The target is ADP-ribosylation/crystallin J1, a bacterial protein.

Target sequence: MTAIRPKTTVLYRPIGRKELDLIAESGFLAFPPRLPGQPIFYPVLNESYATQIARDWNTNDAASGFVGFVTRFRVRSAFLARYEVKTVGGSAHQEYWIPAEDLDEFNQNLDGPIEVIAEFLPRGRSA

Starting minibinder sequence: MDEREERVERELRERYGDRILLPIDYNPDNGEDPPPSPETARRALEFYAERKGYDLSNVVDVVEEDGIYYLIIR

Folding the sequences together gives this model.
Amino acid sequence: MTAIRPKTTVLYRPIGRKELDLIAESGFLAFPPRLPGQPIFYPVLNESYATQIARDWNTNDAASGFVGFVTRFRVRSAFLARYEVKTVGGSAHQEYWIPAEDLDEFNQNLDGPIEVIAEFLPRGRSA
Amino acid sequence: MDEREERVERELRERYGDRILLPIDYNPDNGEDPPPSPETARRALEFYAERKGYDLSNVVDVVEEDGIYYLIIR
């Protein structure tokens, strides 16, 4: 239970090498802007959901550098109250849909650094 | 604008006229997000269009071409 701090929500995001490098350039304080044709930023509520994507999708994705990371971060809950939780697919895979134009404000509502909590490499490959 | 986008836009304009097209590009070469299912892509595109002030009652189709999704409004 937080004692005297504003309420925050823990969220996760699976990423590859390119996004991680940009996050690192920010000092682990911000997600990078969306690229053209990417109108939505997708933070997820479930660590297992982010892990599934990072392990199974990002490791097979050339744009990600064939590596997946799970990031964990806190967002002020008052900011998130403006958005609905979306359930996608057949299981309870929950995420937010944050419009790209809102991402700068999303970053301003991060409480603390973005943490890398897991790394995955493709099966049968070593560094 | 690349040649793919120009060709797709021309073909869609021939079919639907000069309607507003709102692309969502889930091509892996443009980012690190997995591609959505077609149903999720439609939901996401309509979500974004509504926030931009488009009237979703006029949507006639969502079309995917070469990894780019388009919203067709009459």

The structures and binding effects described here, however plausible, were computed rather than measured.

## Variant 1: Glu32Leu + Phe47Leu

Glu32Leu + Phe47Leu was predicted to weaken binding greatly, and no reliable complex could be modelled. In the starting binder, loop residue Glu32 hydrogen-bonded to the backbone of target Gly16, Lys18 and Glu19, while Phe47 in helix 2 lay against target Ile40, Trp97 and Pro99. Leucine offers neither a carboxylate nor an aromatic face, so either edit could have been responsible. The starting design remained the current lead.

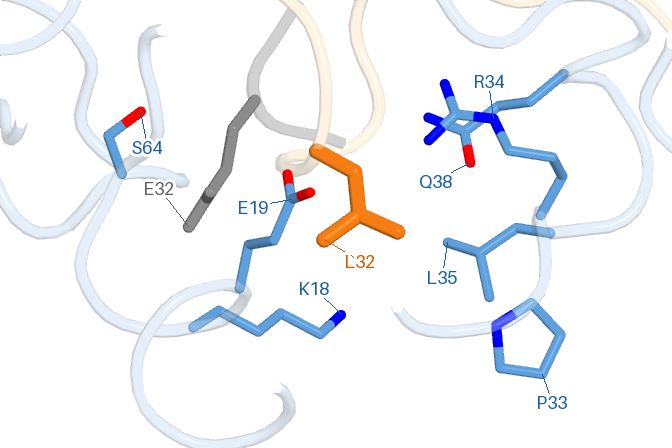
Glu32Leu near target Lys18, Glu19 and Ser64, with the old side chain gray, the new one orange and target residues blue. Each close-up shows one of several predicted models, with close polar atoms joined by dashes; some don't hold up in repeat predictions, and the text doesn't count them.

## Variant 2: Ala44Asp

With Ala44Asp, predicted affinity was much lower and the binder's placement became uncertain. The methyl group of Ala44, in helix 2, had rested on target Trp97. Aspartate probably forced a charge into a nonpolar spot, where shedding its water would be costly. The edit was dropped.

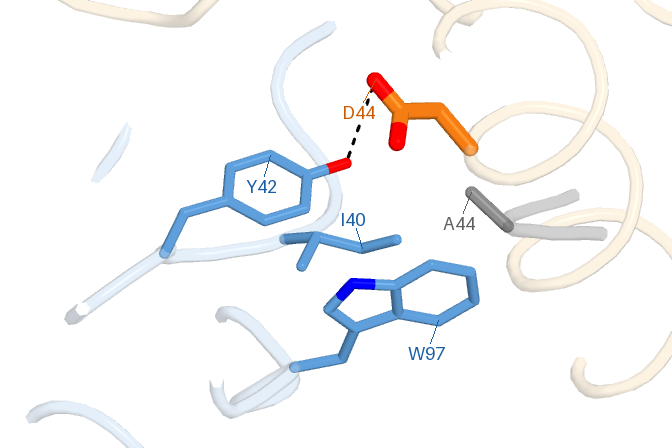
Ala44Asp beside target Ile40, Tyr42 and Trp97.

## Variant 3: Pro34Thr

Pro34Thr was predicted to destabilize the complex severely, leaving no trustworthy binding geometry. The binder's Pro34 had nestled against target Ile53 and Trp57. Proline both stiffens a loop and presents a nonpolar ring, and the more flexible, polar threonine may have failed in both roles. Proline was retained.

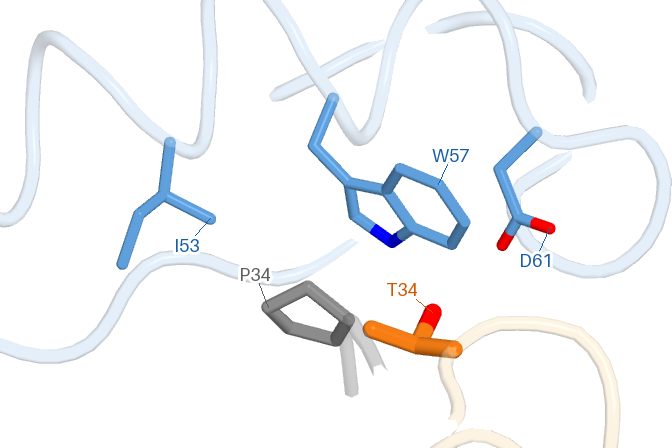
Pro34Thr, with the variant laid onto the earlier design's pose, near target Ile53, Trp57 and Asp61.

## Variant 4: Asn30Gly

Asn30Gly made predicted binding much stronger. The backbone of Asn30, in the binder's loop, had hydrogen-bonded to target Gln38, whereas glycine only grazed target Lys18, Leu35 and Ala63. The gains lay elsewhere: binder Pro28 settled against target Leu35 and Gln38, and binder Thr40 met target Val88. Glycine's backbone freedom may have let the loop seat better. This variant became the current lead.

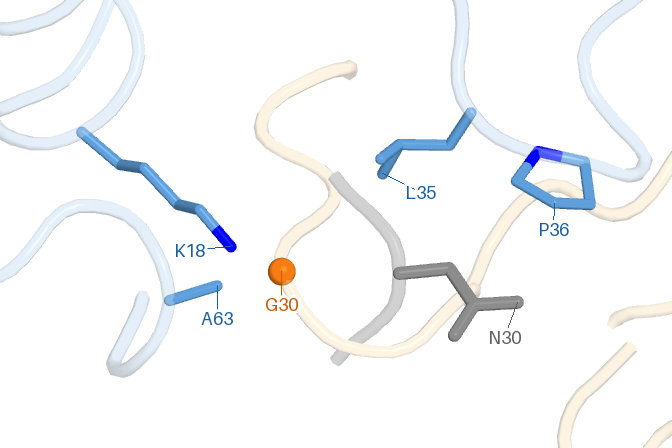
Asn30Gly with target Lys18, Leu35, Pro36 and Ala63.

## Variant 5: Pro34Leu + Phe47Ile

For Pro34Leu + Phe47Ile, predicted affinity was far lower than for the current lead, and the complex could not be modelled with confidence. The edits removed the binder rings that had met target Ile53 and Trp57 (Pro34) and target Ile40, Trp97 and Pro99 (Phe47). Both replacements were hydrophobic, suggesting that shape or rigidity also mattered at one or both sites. Neither was kept.

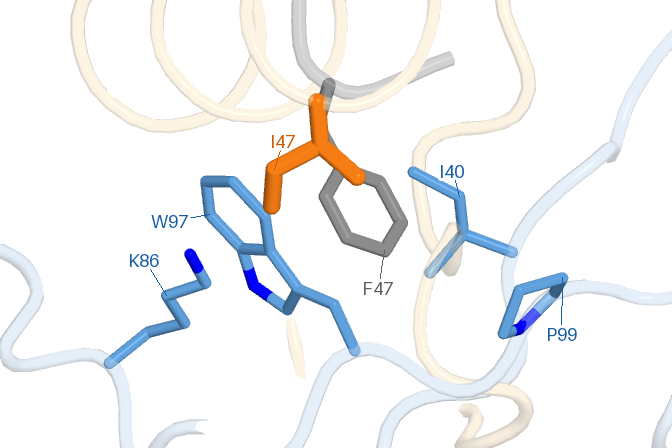
Phe47Ile, with the variant laid onto the earlier design's pose, among target Ile40, Lys86, Trp97 and Pro99.

## Variant 6: Arg4Ala + Phe47Tyr

Arg4Ala + Phe47Tyr was predicted to weaken binding sharply. Binder position 4, in helix 1, had no lasting target contact with either residue. Tyr47 preserved the phenylalanine's contacts, reached target Lys86 and hydrogen-bonded to the backbone of target Trp97. Binder Lys52 also paired with target Glu101, but binder Pro28 left target Leu35 and Gln38. The hydroxyl may have shifted the binder, or Arg4 may have supported its fold. The pair was discarded.

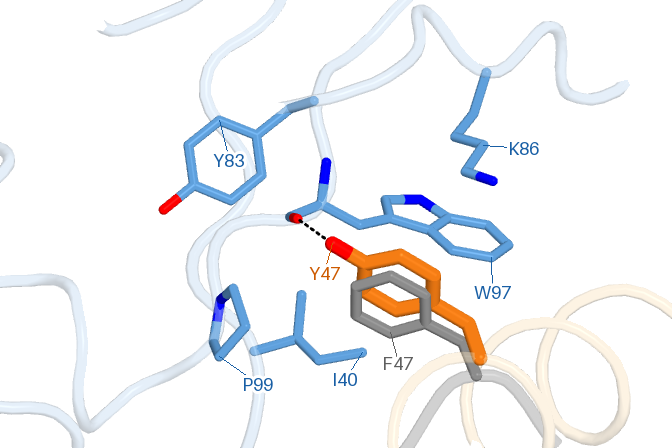
Phe47Tyr among target Ile40, Tyr83, Lys86, Trp97 and Pro99.

## Variant 7: Glu5Leu

Glu5Leu left predicted affinity about the same. Glu5, in the binder's helix 1, had only brushed target Pro36 and Gly37, and leucine brushed Gly37 alone. Such a peripheral position probably gave a hydrophobic side chain little to bury against. The current lead was unchanged.

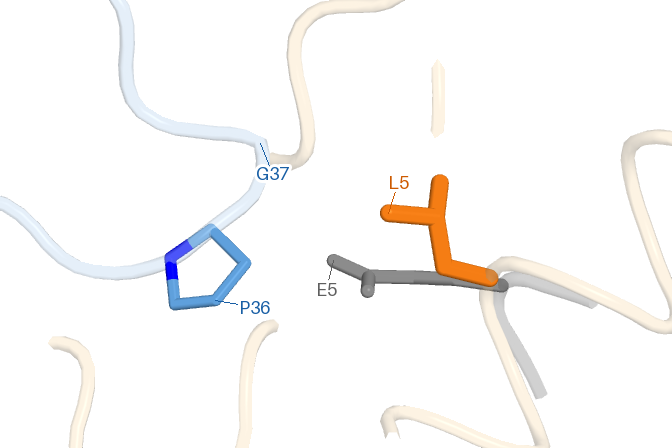
Glu5Leu near target Pro36 and Gly37.

## Variant 8: Asp25Met

Predicted binding was weaker with Asp25Met. The binder's loop residue Asp25 had lain against target Gly37, sharing a backbone-to-backbone hydrogen bond with it. Methionine kept the contact, but the bond passed to binder Asn27. Binder Tyr26 replaced Ile24 against target Pro39, and Pro28 lost target Leu35 and Gln38. The loop appeared to have slipped, at a cost that a new hydrogen bond from binder Tyr48 to target Glu101 did not repay. Aspartate stayed.

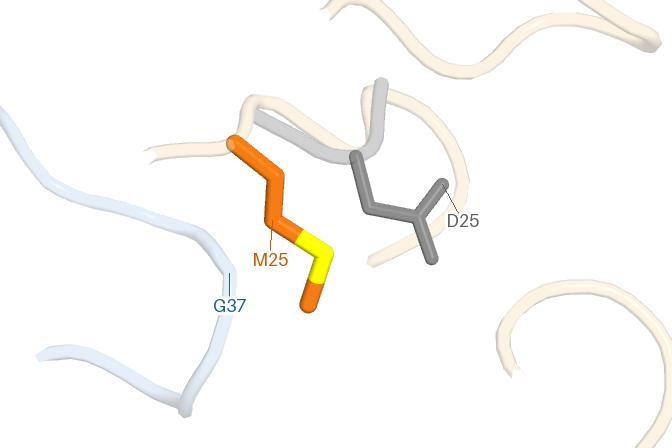
Asp25Met beside target Gly37, with the old binder laid onto the new pose.

## Variant 9: Asp25Ile + Gly31Arg

Asp25Ile + Gly31Arg was predicted to destabilize the complex greatly. Binder Ile25 lacked the backbone bond to target Gly37 and only skimmed the surface. Arg31 leaned on target Gln38, where glycine had made glancing contact. The contacts of binder Pro28 and Thr40 also disappeared. Branching at position 25 or bulk at position 31 could have distorted the loop, and neither edit was carried forward.

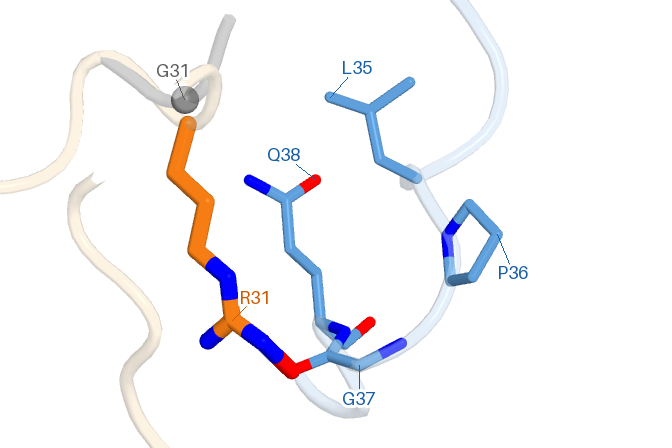
Gly31Arg alongside target Leu35, Pro36, Gly37 and Gln38.

## Variant 10: Asp29Gly + Glu32Trp

Predicted affinity was much lower for Asp29Gly + Glu32Trp. Binder position 29 made only faint contact before and after. Trp32 lay against target Glu19, Leu22, Pro32 and Leu35, but gave up glutamate's hydrogen bonds to the target backbone, and binder Pro28 lost its contacts. Nonpolar surface was probably a poor exchange for that polar anchor, although the added glycine may also have loosened the loop. The current lead stood.

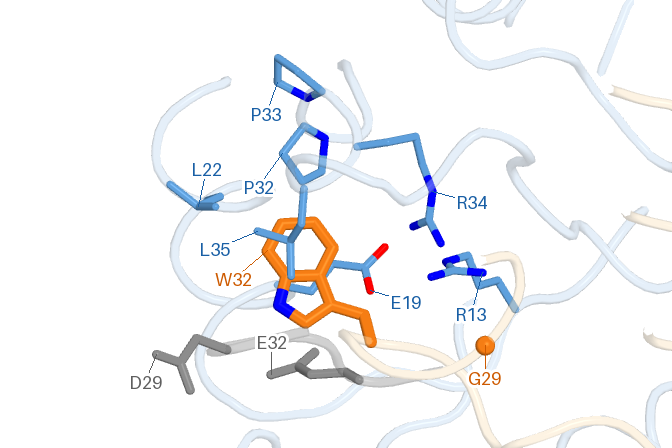
Glu32Trp and Asp29Gly, with target residues including Glu19, Leu22, Pro32 and Leu35.

## Variant 11: Asp25Asn

Asp25Asn was predicted to weaken binding markedly. Despite its similar shape, asparagine lost the backbone bond to target Gly37, and binder Pro28 again came away from target Leu35 and Gln38. Binder Glu32 lost its bond to target Gly16 and turned toward target Arg13 and Arg34. Since every replacement for Asp25 came with a disturbed loop, its carboxylate may have helped set the loop's conformation. The edit was not adopted.

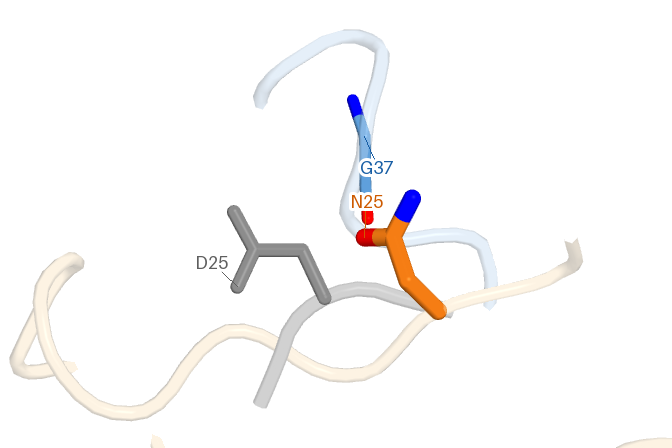
Asp25Asn next to target Gly37.

## Variant 12: Pro28Ala + Arg51Tyr

With Pro28Ala + Arg51Tyr, predicted binding was stronger. Binder Ala28 kept the contact with target Gln38 but not Leu35. In helix 2, Arg51 had touched target Pro99 and formed a salt bridge with Asp102. Tyrosine covered target Pro99, Glu101 and Asp102 and hydrogen-bonded to Asp102. Binder Tyr48 and Lys52 also engaged target Glu101, through a hydrogen bond and a salt bridge respectively. A closer fit along the helix was a plausible cause, though neither edit was tested alone. Both passed into the current lead.

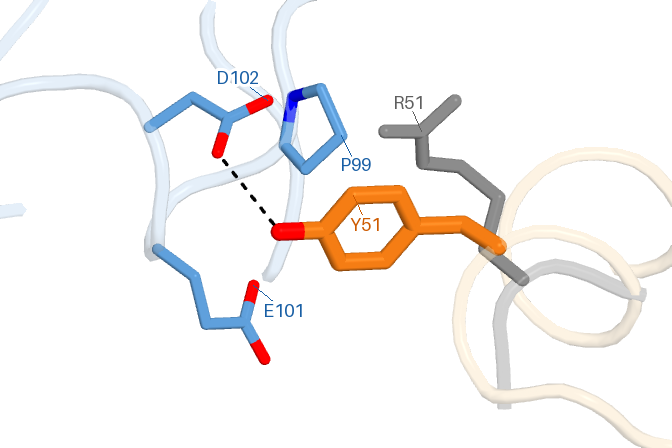
Arg51Tyr with target Pro99, Glu101 and Asp102.

## Variant 13: Pro36Leu

Pro36Leu gave lower predicted affinity. The binder's Pro36 had made no persistent target contact, and leucine only grazed target Tyr42. Binder Gly30 gained a backbone hydrogen bond to target Lys18, while binder Thr40 lost target Val88. The proline may have worked indirectly, bracing the loop on its way into helix 2, and it was left in place.

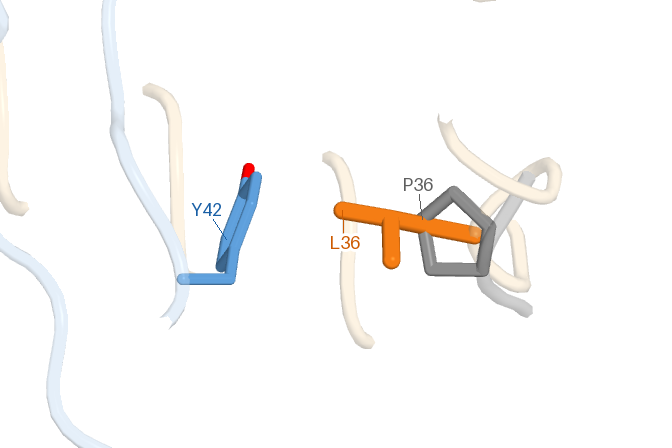
Pro36Leu near target Tyr42.

## Variant 14: Gly31Ser + Ala44Val

Gly31Ser + Ala44Val was predicted to leave binding essentially unchanged. Binder Ser31 hydrogen-bonded to target Gln38, and Val44 extended alanine's contact with target Trp97 to Ile40 and Tyr42. Binder Tyr26 and Glu32 also gained hydrogen bonds, so the contacts did not explain the lack of improvement. Position 44 did appear to accept a slightly larger nonpolar group. The pair was not kept.

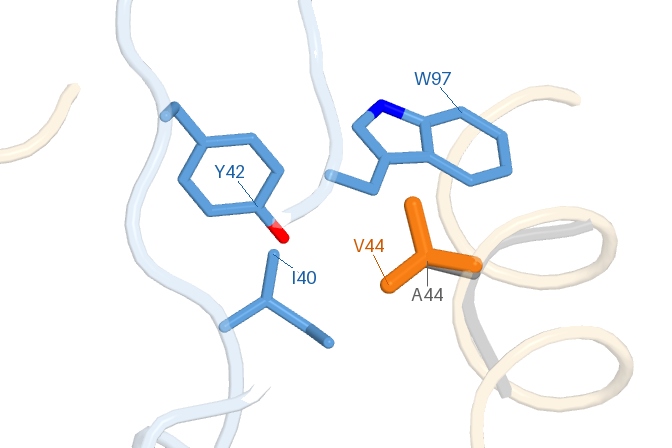
Ala44Val among target Ile40, Tyr42 and Trp97.

## Variant 15: Gly31Ser + Arg43Glu

Predicted affinity held about level with Gly31Ser + Arg43Glu. Binder Ser31 again bonded to target Gln38, and binder Glu32 gained a bond to the backbone of target Arg17. In helix 2, Glu43 still lay against target Trp97 but lost arginine's hydrogen bond to the backbone of target Thr87. These changes may have offset each other, or each may have mattered little. The current lead remained.

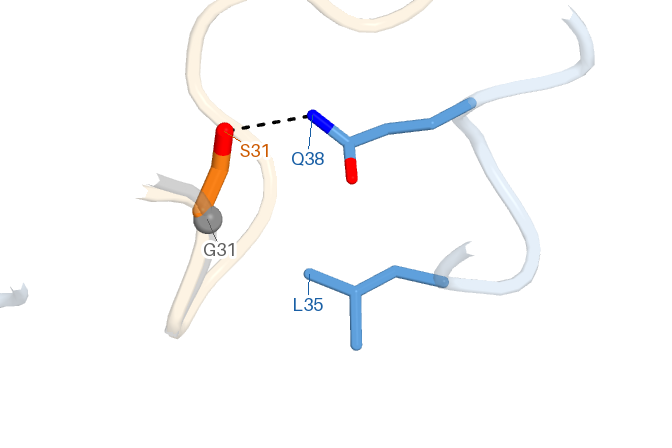
Gly31Ser beside target Leu35 and Gln38.

## Variant 16: Glu5Tyr + Asp33Lys

Glu5Tyr + Asp33Lys was predicted to destabilize the complex. Binder Tyr5 made fuller contact with target Gly37. Lys33 abandoned aspartate's salt bridges to target Arg13 and Arg34, instead reaching target Tyr42 and pairing with Glu95. Binder Glu32 took over the arginines but lost its bonds to the backbone of target Gly16 and Lys18. The charge reversal probably drew this anchor out of place, although an effect of Tyr5 could not be excluded. Both edits were dropped.

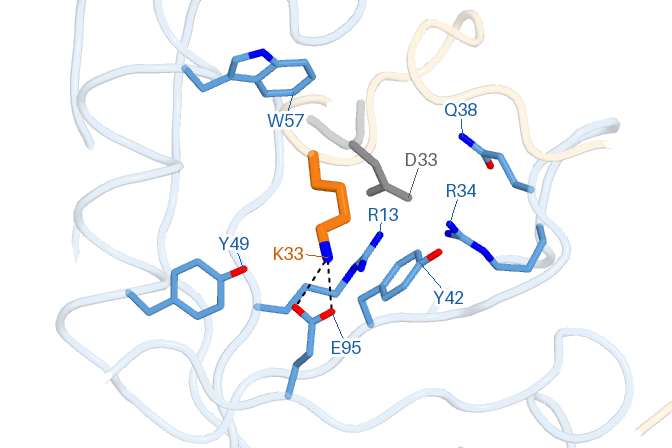
Asp33Lys, with target residues including Arg13, Arg34, Tyr42 and Glu95.

## Variant 17: Arg43Glu + Ile73Leu

Arg43Glu + Ile73Leu made little difference to predicted binding. Binder Glu43 again kept target Trp97 and lost the bond to Thr87, while position 73, in the binder's strand 2, had no stable target contact either way. With Arg43Glu tolerated alongside different partners, that bond and the positive charge both seemed dispensable. The current lead was retained.

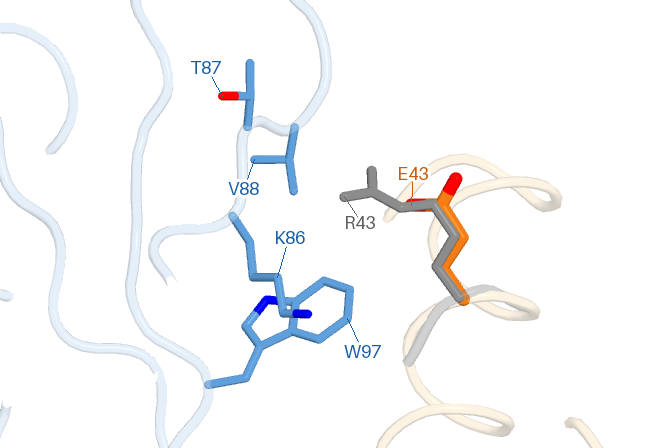
Arg43Glu with target Lys86, Thr87, Val88 and Trp97.

## Variant 18: Tyr26Ile

Predicted binding was weaker for Tyr26Ile. In the current lead, the binder's loop residue Tyr26 only lightly touched target Tyr42, and isoleucine made no lasting contact. So small a change in contacts hardly explained the result, though the ring may have supported the loop itself. The edit was not kept.

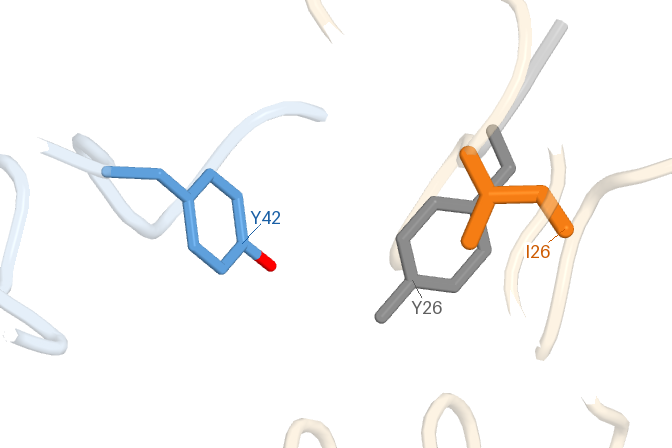
Tyr26Ile near target Tyr42.

## The resulting design

The best design overall was variant 12, carrying Pro28Ala + Asn30Gly + Arg51Tyr. Its interface was modelled with confidence, and its predicted binding was much stronger than that of the starting design.

Final minibinder sequence: MDEREERVERELRERYGDRILLPIDYNADGGEDPPPSPETARRALEFYAEYKGYDLSNVVDVVEEDGIYYLIIR

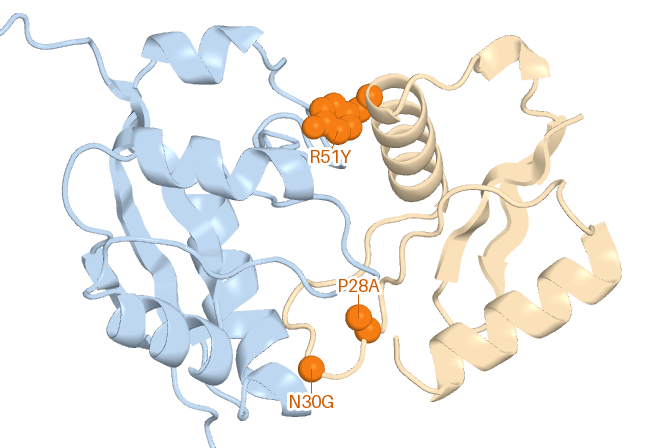
The whole final complex, with the target pale blue, the binder pale orange and side chains that differ from the start as orange spheres.

## What this target wants from a binder

The predictions favored a precisely shaped, acidic binder loop. Glu32 bonded to the target backbone at Gly16, Lys18 and Glu19, and Asp33 paired with target Arg13 and Arg34. Binder Pro34 met target Ile53 and Trp57, with Pro35 also on Trp57. Aspartate at position 25, beside target Gly37, glycine at 30, tyrosine at 26 and proline at 36 were also preferred, possibly for the loop shape they supported.

Along the binder's helix 2, the predictions favored a small nonpolar residue at position 44 against target Trp97, and phenylalanine at 47 against target Ile40, Trp97 and Pro99, although Phe47 was only replaced in paired edits. Tyr48, Tyr51 and Lys52 supplied hydrogen bonds and positive charge for target Glu101 and Asp102. Binder positions 5, 43 and 73 appeared more tolerant.

The clearest changes to avoid were a negative charge at binder position 44 and replacement of Asp25 or Pro34. Paired edits also argued against hydrophobic residues at 32 and a positive charge at 33. New contacts often brought no predicted gain, particularly when the loop lost its existing hold on the target.